The target is the flagellar protein FlbT from Hydrogenophilales.

Target sequence: MPLRLTLRPREKFFLNGAVVVNGETRAELTLLNDAAILREKDILSEAAVDTVCKQVYFLVQLIYIDPRNLADYQAKLGEALAHVAQSIPAAMSDLEQIRVSISEGDYYHALKIARKLISIERELLDHAE

Starting minibinder sequence: NNLDDDVEVDVEVIMRLRIPGRLYEKRFRGKYRGGYIYSPEYGRALAEFYYLLLFAPEDEIESISQTIRVIPQ

Computed backbone of the complex, before any changes:
Amino acid sequence: MPLRLTLRPREKFFLNGAVVVNGETRAELTLLNDAAILREKDILSEAAVDTVCKQVYFLVQLIYIDPRNLADYQAKLGEALAHVAQSIPAAMSDLEQIRVSISEGDYYHALKIARKLISIERELLDHAE
Amino acid sequence: NNLDDDVEVDVEVIMRLRIPGRLYEKRFRGKYRGGYIYSPEYGRALAEFYYLLLFAPEDEIESISQTIRVIPQ
């Protein structure tokens, strides 16, 4: 399915190894085939990784941007997923979906689920007082 | 040539991003095969540089480079 992107003026995004910047006006783009895309809101810096769910997200992000080195990231991802399973047992279905998505090469879907895990974790931490 | 397409060599990779007053540099070792860098450090270096490119003012980017050097045997 084609992917439609709406870009703010001067908005930057990652596209298949390039960082692209929009011009001075709002733009709409349609991607006709699959590509690796990260918007400004999607990229997680390594310095910001301070929870196990963010570690999962970061590792999936590495797989997404550098899939030819998948084997180097899989063991660490497995360890991070196991830690989430121990900390958030209710997330087990989401963890399995991440594993399946990675095995199928659907890295963008894995990344979306990993974003959901971060939100679940934040909600739990907010209520743990 | 065809016999060398699958040749794997040891390399040092040097990635640099220069903005006024700052140089960001990543230096690591890996293997080079088929036009691609294989290293457990490559994705992390890429993620850092993409983050910097996404958030640095575009008019401040002076240069970005990647150098691949074969390590002598």
């Amino acid at each position: 399915m084609p992917l439609r992107l709406t870009l703010r003026p001067r908005e930057k995004f990652f596209l298949n190894g390039a960082v692209v910047v929009n011009g001075e006006t709002r733009a709409e783009l349609t991607l006709l085939n699959d590509a690796a895309i990260l918007r400004e809101k999607d990229i997680l810096s390594e310095a910001a990784v301070d929870t196990v769910c963010k570690q999962v997200y970061f590792l999936v992000q590495l797989i997404y941007i550098d899939p030819r080195n998948l084997a180097d990231y899989q063991a660490k991802l497995g360890e991070a997923l196991a830690h989430v399973a121990q900390s958030i047992p209710a997330a087990m279905s989401d963890l399995e979906q991440i594993r399946v998505s990675i095995s199928e090469g659907d890295y963008y879907h894995a990344l979306k689920i990993a974003r959901k895990l971060i939100s679940i974790e934040r909600e739990l931490l907010d209520h743990a007082e | 040539n065809n016999l060398d397409d699958d040749v794997e060599v040891d390399v040092e990779v040097i990635m640099r991003l220069r903005i006024p007053g700052r140089l960001y540099e990543k230096r690591f070792r890996g293997k080079y095969r088929g036009g691609y860098i294989y290293s457990p450090e490559y994705g992390r270096a890429l993620a850092e540089f993409y983050y910097l490119l996404l958030f640095a003012p575009e008019d401040e980017i002076e240069s970005i480079s990647q150098t691949i050097r074969v390590i002598p045997q």

All structures and changes in binding described here are computational predictions, and none has been confirmed by measurement.

## Step 1: positions 39 and 58

With leucine in place of Ser39 and tyrosine in place of Glu58, both in binder loops, predicted affinity decreases sharply. Ser39 hydrogen-bonds through the backbone to target Asn69, while Glu58 forms a salt bridge with target Arg10 and rests against Val21. The variant cannot be placed reliably. Losing the acid may contribute, but the edits are not separated, and the starting design remains the current lead.

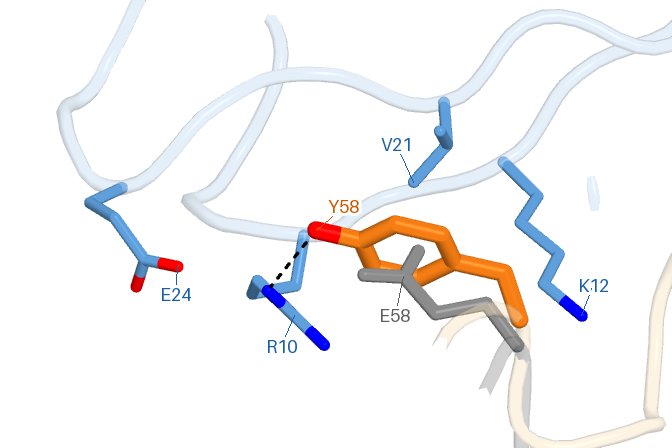
Tyrosine in place of Glu58 near target Arg10, Lys12 and Val21, with the old side chain gray, the new one orange and target residues blue. In every panel, a dashed line is a polar contact in that particular model; only those that persist from model to model count as bonds in the text.

## Step 2: position 50

Threonine in place of Tyr50, in the binder's helix, improves the modelled interface. The tyrosine lies against target Phe14, Gly17 and Ile65; threonine keeps Phe14 and picks up Ile43. Binder Leu46 shifts from target Asp66 to Phe14, and binder Tyr36 moves its hydrogen bond from Asp66 to Arg68. A compact side chain may let the helix settle better on this largely hydrophobic surface. The variant becomes the current lead.

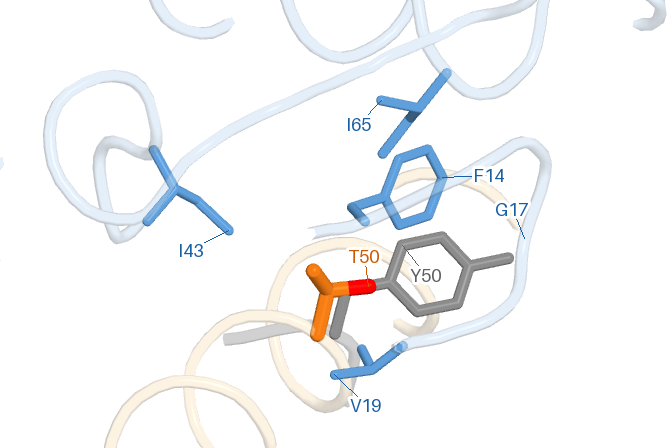
Threonine in place of Tyr50, with target Phe14, Gly17, Val19, Ile43 and Ile65.

## Step 3: position 54

Alanine in place of Leu54, further along the helix, is predicted to be tolerated. The backbone hydrogen bond to target Lys12 survives, while packing against Lys12, Phe13 and Ile43 disappears. The contacts do not explain why this loss costs so little. The edit is not retained.

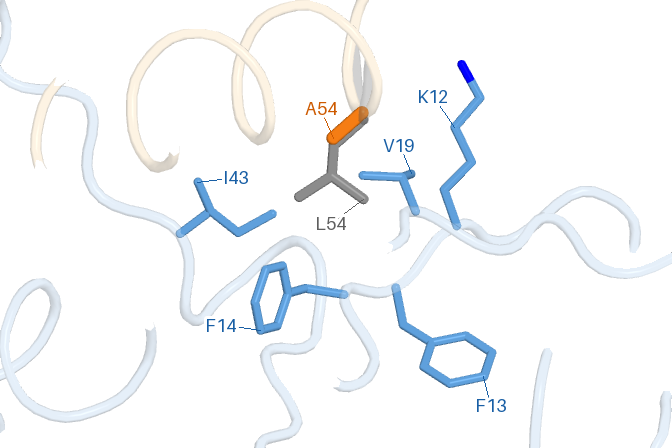
Alanine in place of Leu54, with target Lys12, Phe13 and Ile43.

## Step 4: positions 36 and 44

Serine in place of Tyr36 and glutamine in place of Arg44 are together strongly disfavored by the calculation. On the binder's third strand, serine preserves the hydrogen bond and packing with target Arg68. In the helix, glutamine still touches target Leu62, but the salt bridge to Glu46 becomes a hydrogen bond. The lost charge pair is a plausible cause, although the missing ring may also matter. Both edits are dropped.

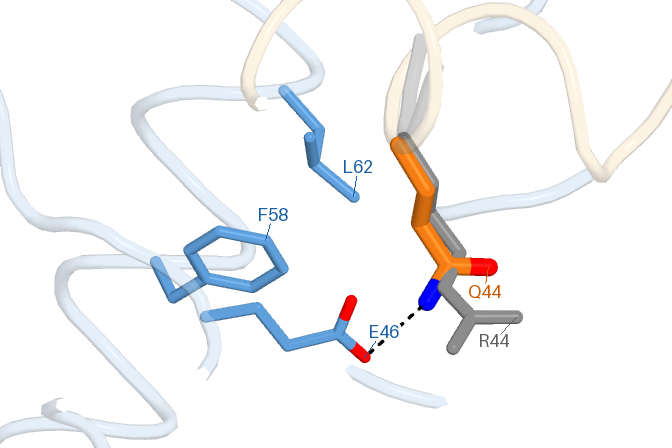
Glutamine in place of Arg44, with target Glu46, Phe58 and Leu62.

## Step 5: position 36

Tryptophan in place of Tyr36 leaves predicted affinity essentially unchanged. The larger ring still lies against target Arg68 but gives up the hydrogen bond, suggesting that this bond is dispensable when an aromatic contact remains. The current lead keeps tyrosine.

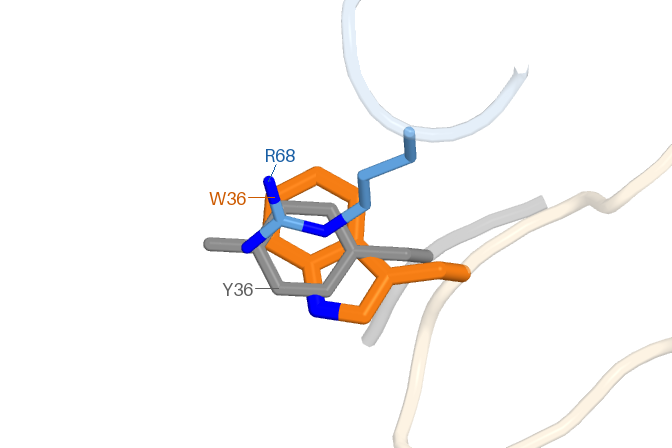
Tryptophan in place of Tyr36 beside target Arg68.

## Step 6: positions 44, 51, 54 and 56

Tyrosine in place of Arg44, serine in place of Tyr51, valine in place of Leu54 and aspartate in place of Ala56 are predicted to impair binding severely. No dependable bound arrangement emerges. The edits remove the charge facing target Glu46 and the ring covering Ile43 and Ser45, and alter helix and loop residues that bond to Lys12 through the backbone. No single edit can be blamed, and none is kept.

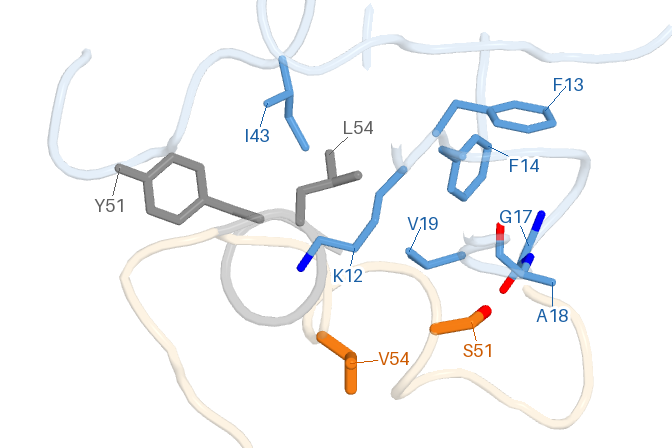
Valine in place of Leu54 and serine in place of Tyr51, overlaid on the earlier pose, with target Lys12, Phe13 and Ile43.

## Step 7: positions 43 and 50

The modelled interface deteriorates greatly with tyrosine in place of Gly43 and methionine in place of Thr50. In the current lead's helix, Gly43 makes backbone hydrogen bonds with target Asp66 and Tyr73, and Thr50 touches target Phe14 and Ile43. The variant's position on the target is uncertain, perhaps because added bulk at either site prevents a close approach. The current lead stands.

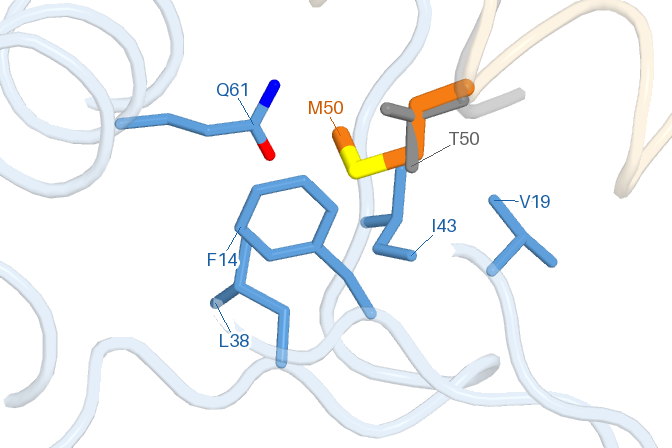
Methionine in place of Thr50, with target Phe14, Val19 and Ile43.

## Step 8: positions 42 and 53

Predicted affinity increases with histidine in place of Tyr42 and isoleucine in place of Leu53, both in the helix. Histidine keeps the packing against target Asp66 and adds a hydrogen bond, and binder Tyr36 switches its own bond from Arg68 back to Asp66. Isoleucine, like leucine, touches target Val19 and bonds to Lys12 through the backbone. Better pairing with the Asp66 carboxylate may explain the gain, though neither edit is tested alone. Both enter the current lead.

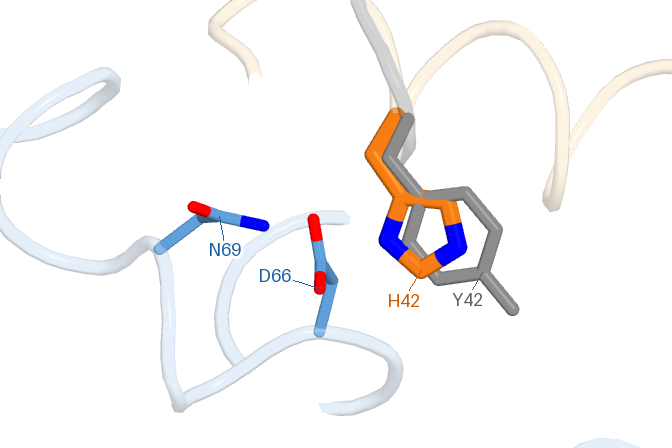
Histidine in place of Tyr42, with target Asp66 and Asn69.

## Step 9: position 47

Lysine in place of Ala47 is predicted to be highly damaging. This helix alanine only grazes target Ile43, Phe58, Gln61, Leu62 and Ile65, and with lysine the complex cannot be modelled with confidence. A long, charged side chain probably fits poorly in these mostly nonpolar surroundings, so sparse contact need not mean free space. Alanine stays.

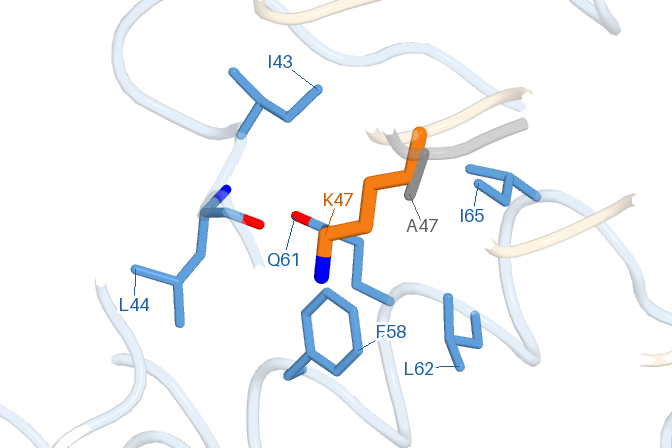
Lysine in place of Ala47, overlaid on the earlier pose, with target Ile43, Phe58, Gln61, Leu62 and Ile65.

## Step 10: positions 46 and 55

The calculation heavily disfavors glutamate in place of Leu46 combined with leucine in place of Phe55. In the current lead's helix, Leu46 sits against target Phe14 and Ile65, and Phe55 against Glu40. The variant has no well-defined binding mode. Burying a carboxylate against hydrophobic residues is a likely, though unisolated, cause. Neither edit is adopted.

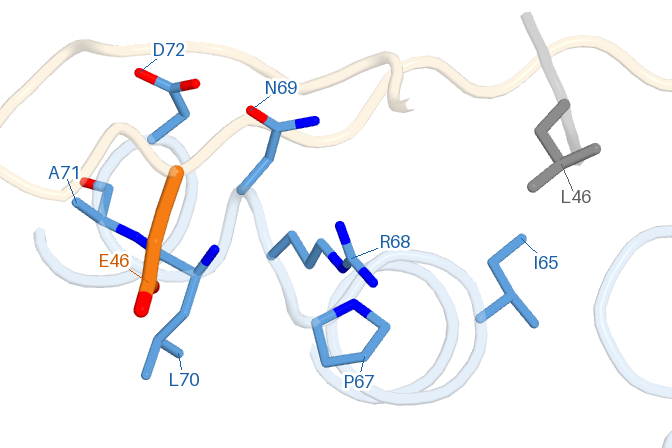
Glutamate in place of Leu46, overlaid on the earlier pose, with target Ile65, Pro67 and Arg68.

## Step 11: position 55

With tyrosine in place of Phe55, the modelled interface is about as good as before. The ring stays against target Glu40 and gains a hydrogen bond to its backbone, which may merely replace a bond to water. The current lead is unchanged.

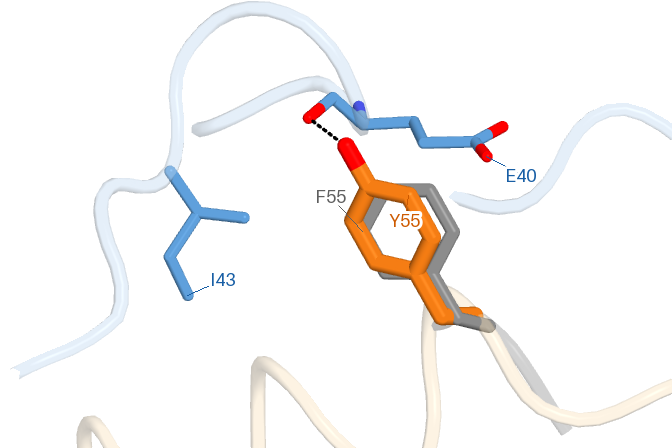
Tyrosine in place of Phe55, with target Glu40 and Ile43.

## Step 12: positions 37, 40, 44 and 58

Histidine in place of Ile37, tyrosine in place of both Pro40 and Arg44, and serine in place of Glu58 decrease predicted affinity steeply. Strand position 37 loses its backbone hydrogen bond to target Asn69, while loop position 40 still touches Asp72. Binder Tyr44 packs against target Glu46, Phe58, Leu62 and Tyr73 but cannot form a salt bridge, and binder Ser58 loses the one to Arg10. Broader packing apparently fails to offset the lost polar interactions, and the variant is discarded.

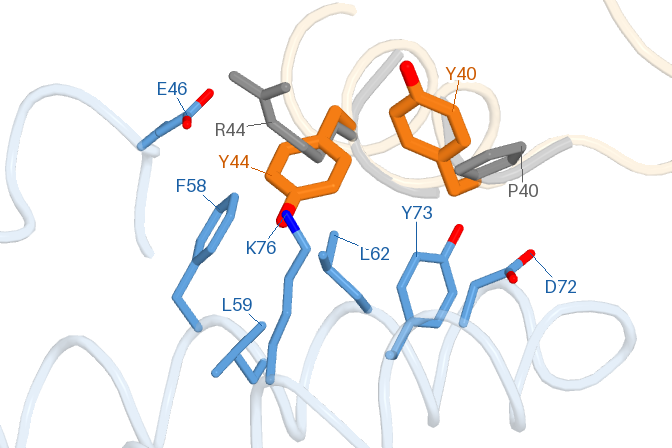
Tyrosine in place of Arg44 and Pro40, with target Glu46, Phe58, Leu62, Asp72 and Tyr73.

## Step 13: positions 36, 55, 61 and 65

Histidine in place of Tyr36, asparagine in place of Phe55, and threonine in place of both Ile61 and Ser65 are predicted to impair binding. Histidine hydrogen-bonds to target Arg68 instead of Asp66, asparagine scarcely reaches Glu40, and neither binder position 61 nor 65 makes lasting target contact. Binder Leu54 also loses its hold on target Lys12 and Ile43, and Glu58 its bridge to Arg10, suggesting that this end of the helix shifts. The edits are set aside.

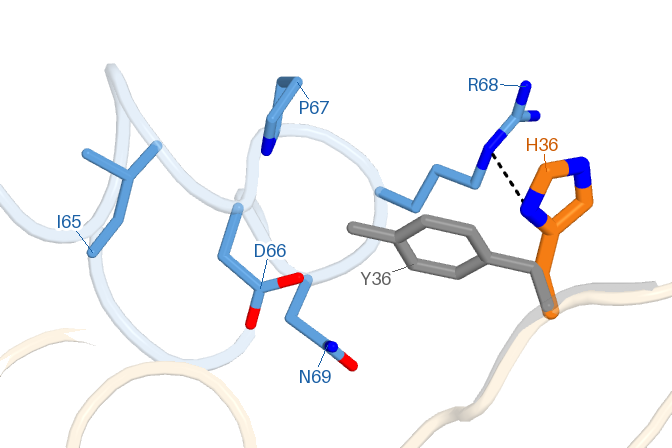
Histidine in place of Tyr36, with target Asp66, Arg68 and Asn69.

## Step 14: positions 38, 43, 44 and 46

Glycine in place of Tyr38, threonine in place of Gly43, proline in place of Arg44 and isoleucine in place of Leu46 cause the modelled interface to deteriorate drastically. No credible placement is found. The strand loses its ring against target Arg68, and the helix its charge opposite Glu46. Proline and the β-branched residues may also distort the helix. Individual effects are unresolved, and the current lead is kept.

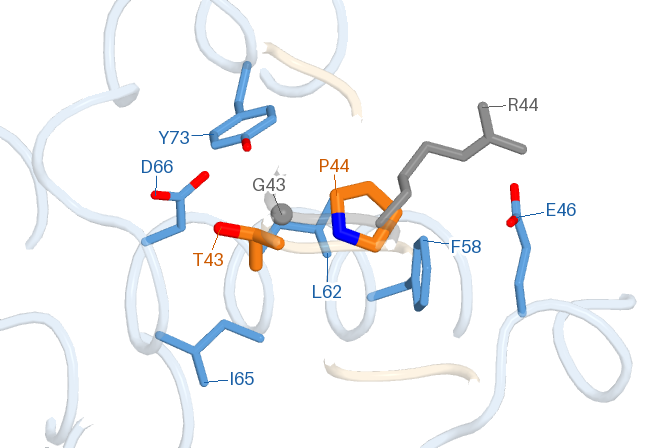
Threonine in place of Gly43 and proline in place of Arg44, overlaid on the earlier pose, with target Glu46, Asp66 and Tyr73.

## Step 15: position 53

Glutamine in place of Ile53 is predicted to be neutral. It preserves the backbone hydrogen bond to target Lys12 and the contact with Val19, so this site does not seem to need a strictly hydrophobic side chain. Isoleucine remains in the current lead.

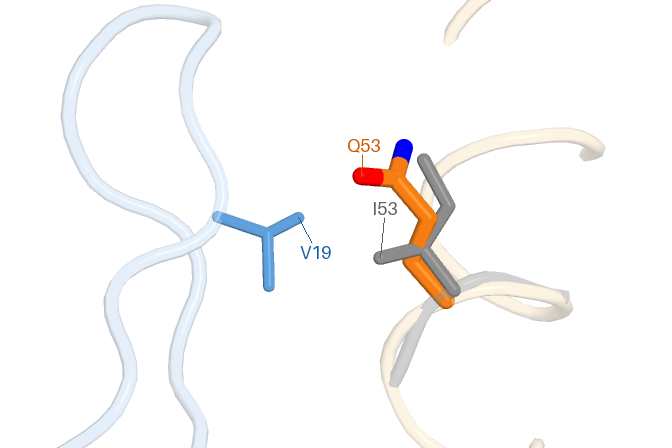
Glutamine in place of Ile53 beside target Val19.

## Step 16: positions 20, 54, 55 and 58

Alanine in place of Pro20, isoleucine in place of Leu54, lysine in place of Phe55 and aspartate in place of Glu58 are predicted to be advantageous. Lysine adds a salt bridge to target Glu40. Aspartate leaves Val21 but pairs with Lys12 as well as Arg10. Isoleucine loses the backbone bond to Lys12 while extending its packing to Glu40, and loop position 20 has no persistent target contact. Closer charge matching is a reasonable inference, although no edit is isolated. All are carried forward.

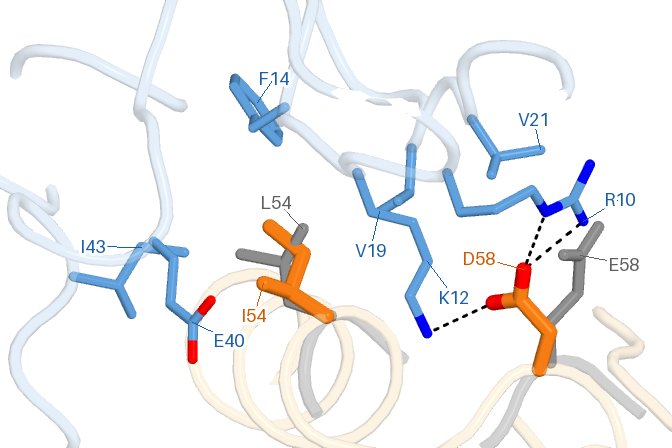
Isoleucine in place of Leu54 and aspartate in place of Glu58, with target Arg10, Lys12, Val19, Glu40 and Ile43.

## Final design and target preferences

The best design combines the edits of steps 2, 8 and 16. Its interface is modelled with confidence, and its predicted affinity is far higher than that of the starting design.

Final sequence: NNLDDDVEVDVEVIMRLRIAGRLYEKRFRGKYRGGYIYSPEHGRALAEFTYLIIKAPDDEIESISQTIRVIPQ

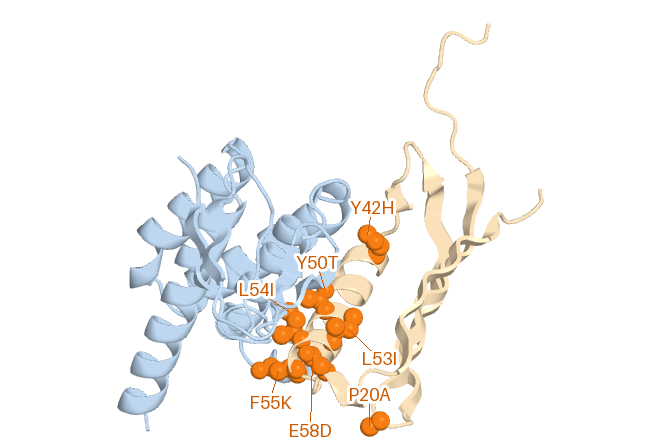
The final complex, with the target pale blue, the binder pale orange and side chains that differ from the start as orange spheres.

The predictions favor a helix with small residues facing the target's hydrophobic surface: binder Gly43 near Asp66 and Tyr73, Ala47 near Phe58, and Thr50 against Phe14. Binder Leu46, Tyr51 and Ile54 supply the surrounding packing, although position 54 also tolerates alanine and position 53 glutamine. The adjoining strand and loop lay Tyr36 and Tyr38 against target Arg68 and make backbone bonds to Asn69.

Around this core, the calculations favor complementary polar groups: binder Arg44 for target Glu46, His42 for Asp66, Lys55 for Glu40, and an acid at position 58 for Arg10 and Lys12. They disfavor lysine at position 47 and, on the evidence of combined edits only, bulk at 43, an acid at 46, and removal of the charge at 44 or 58.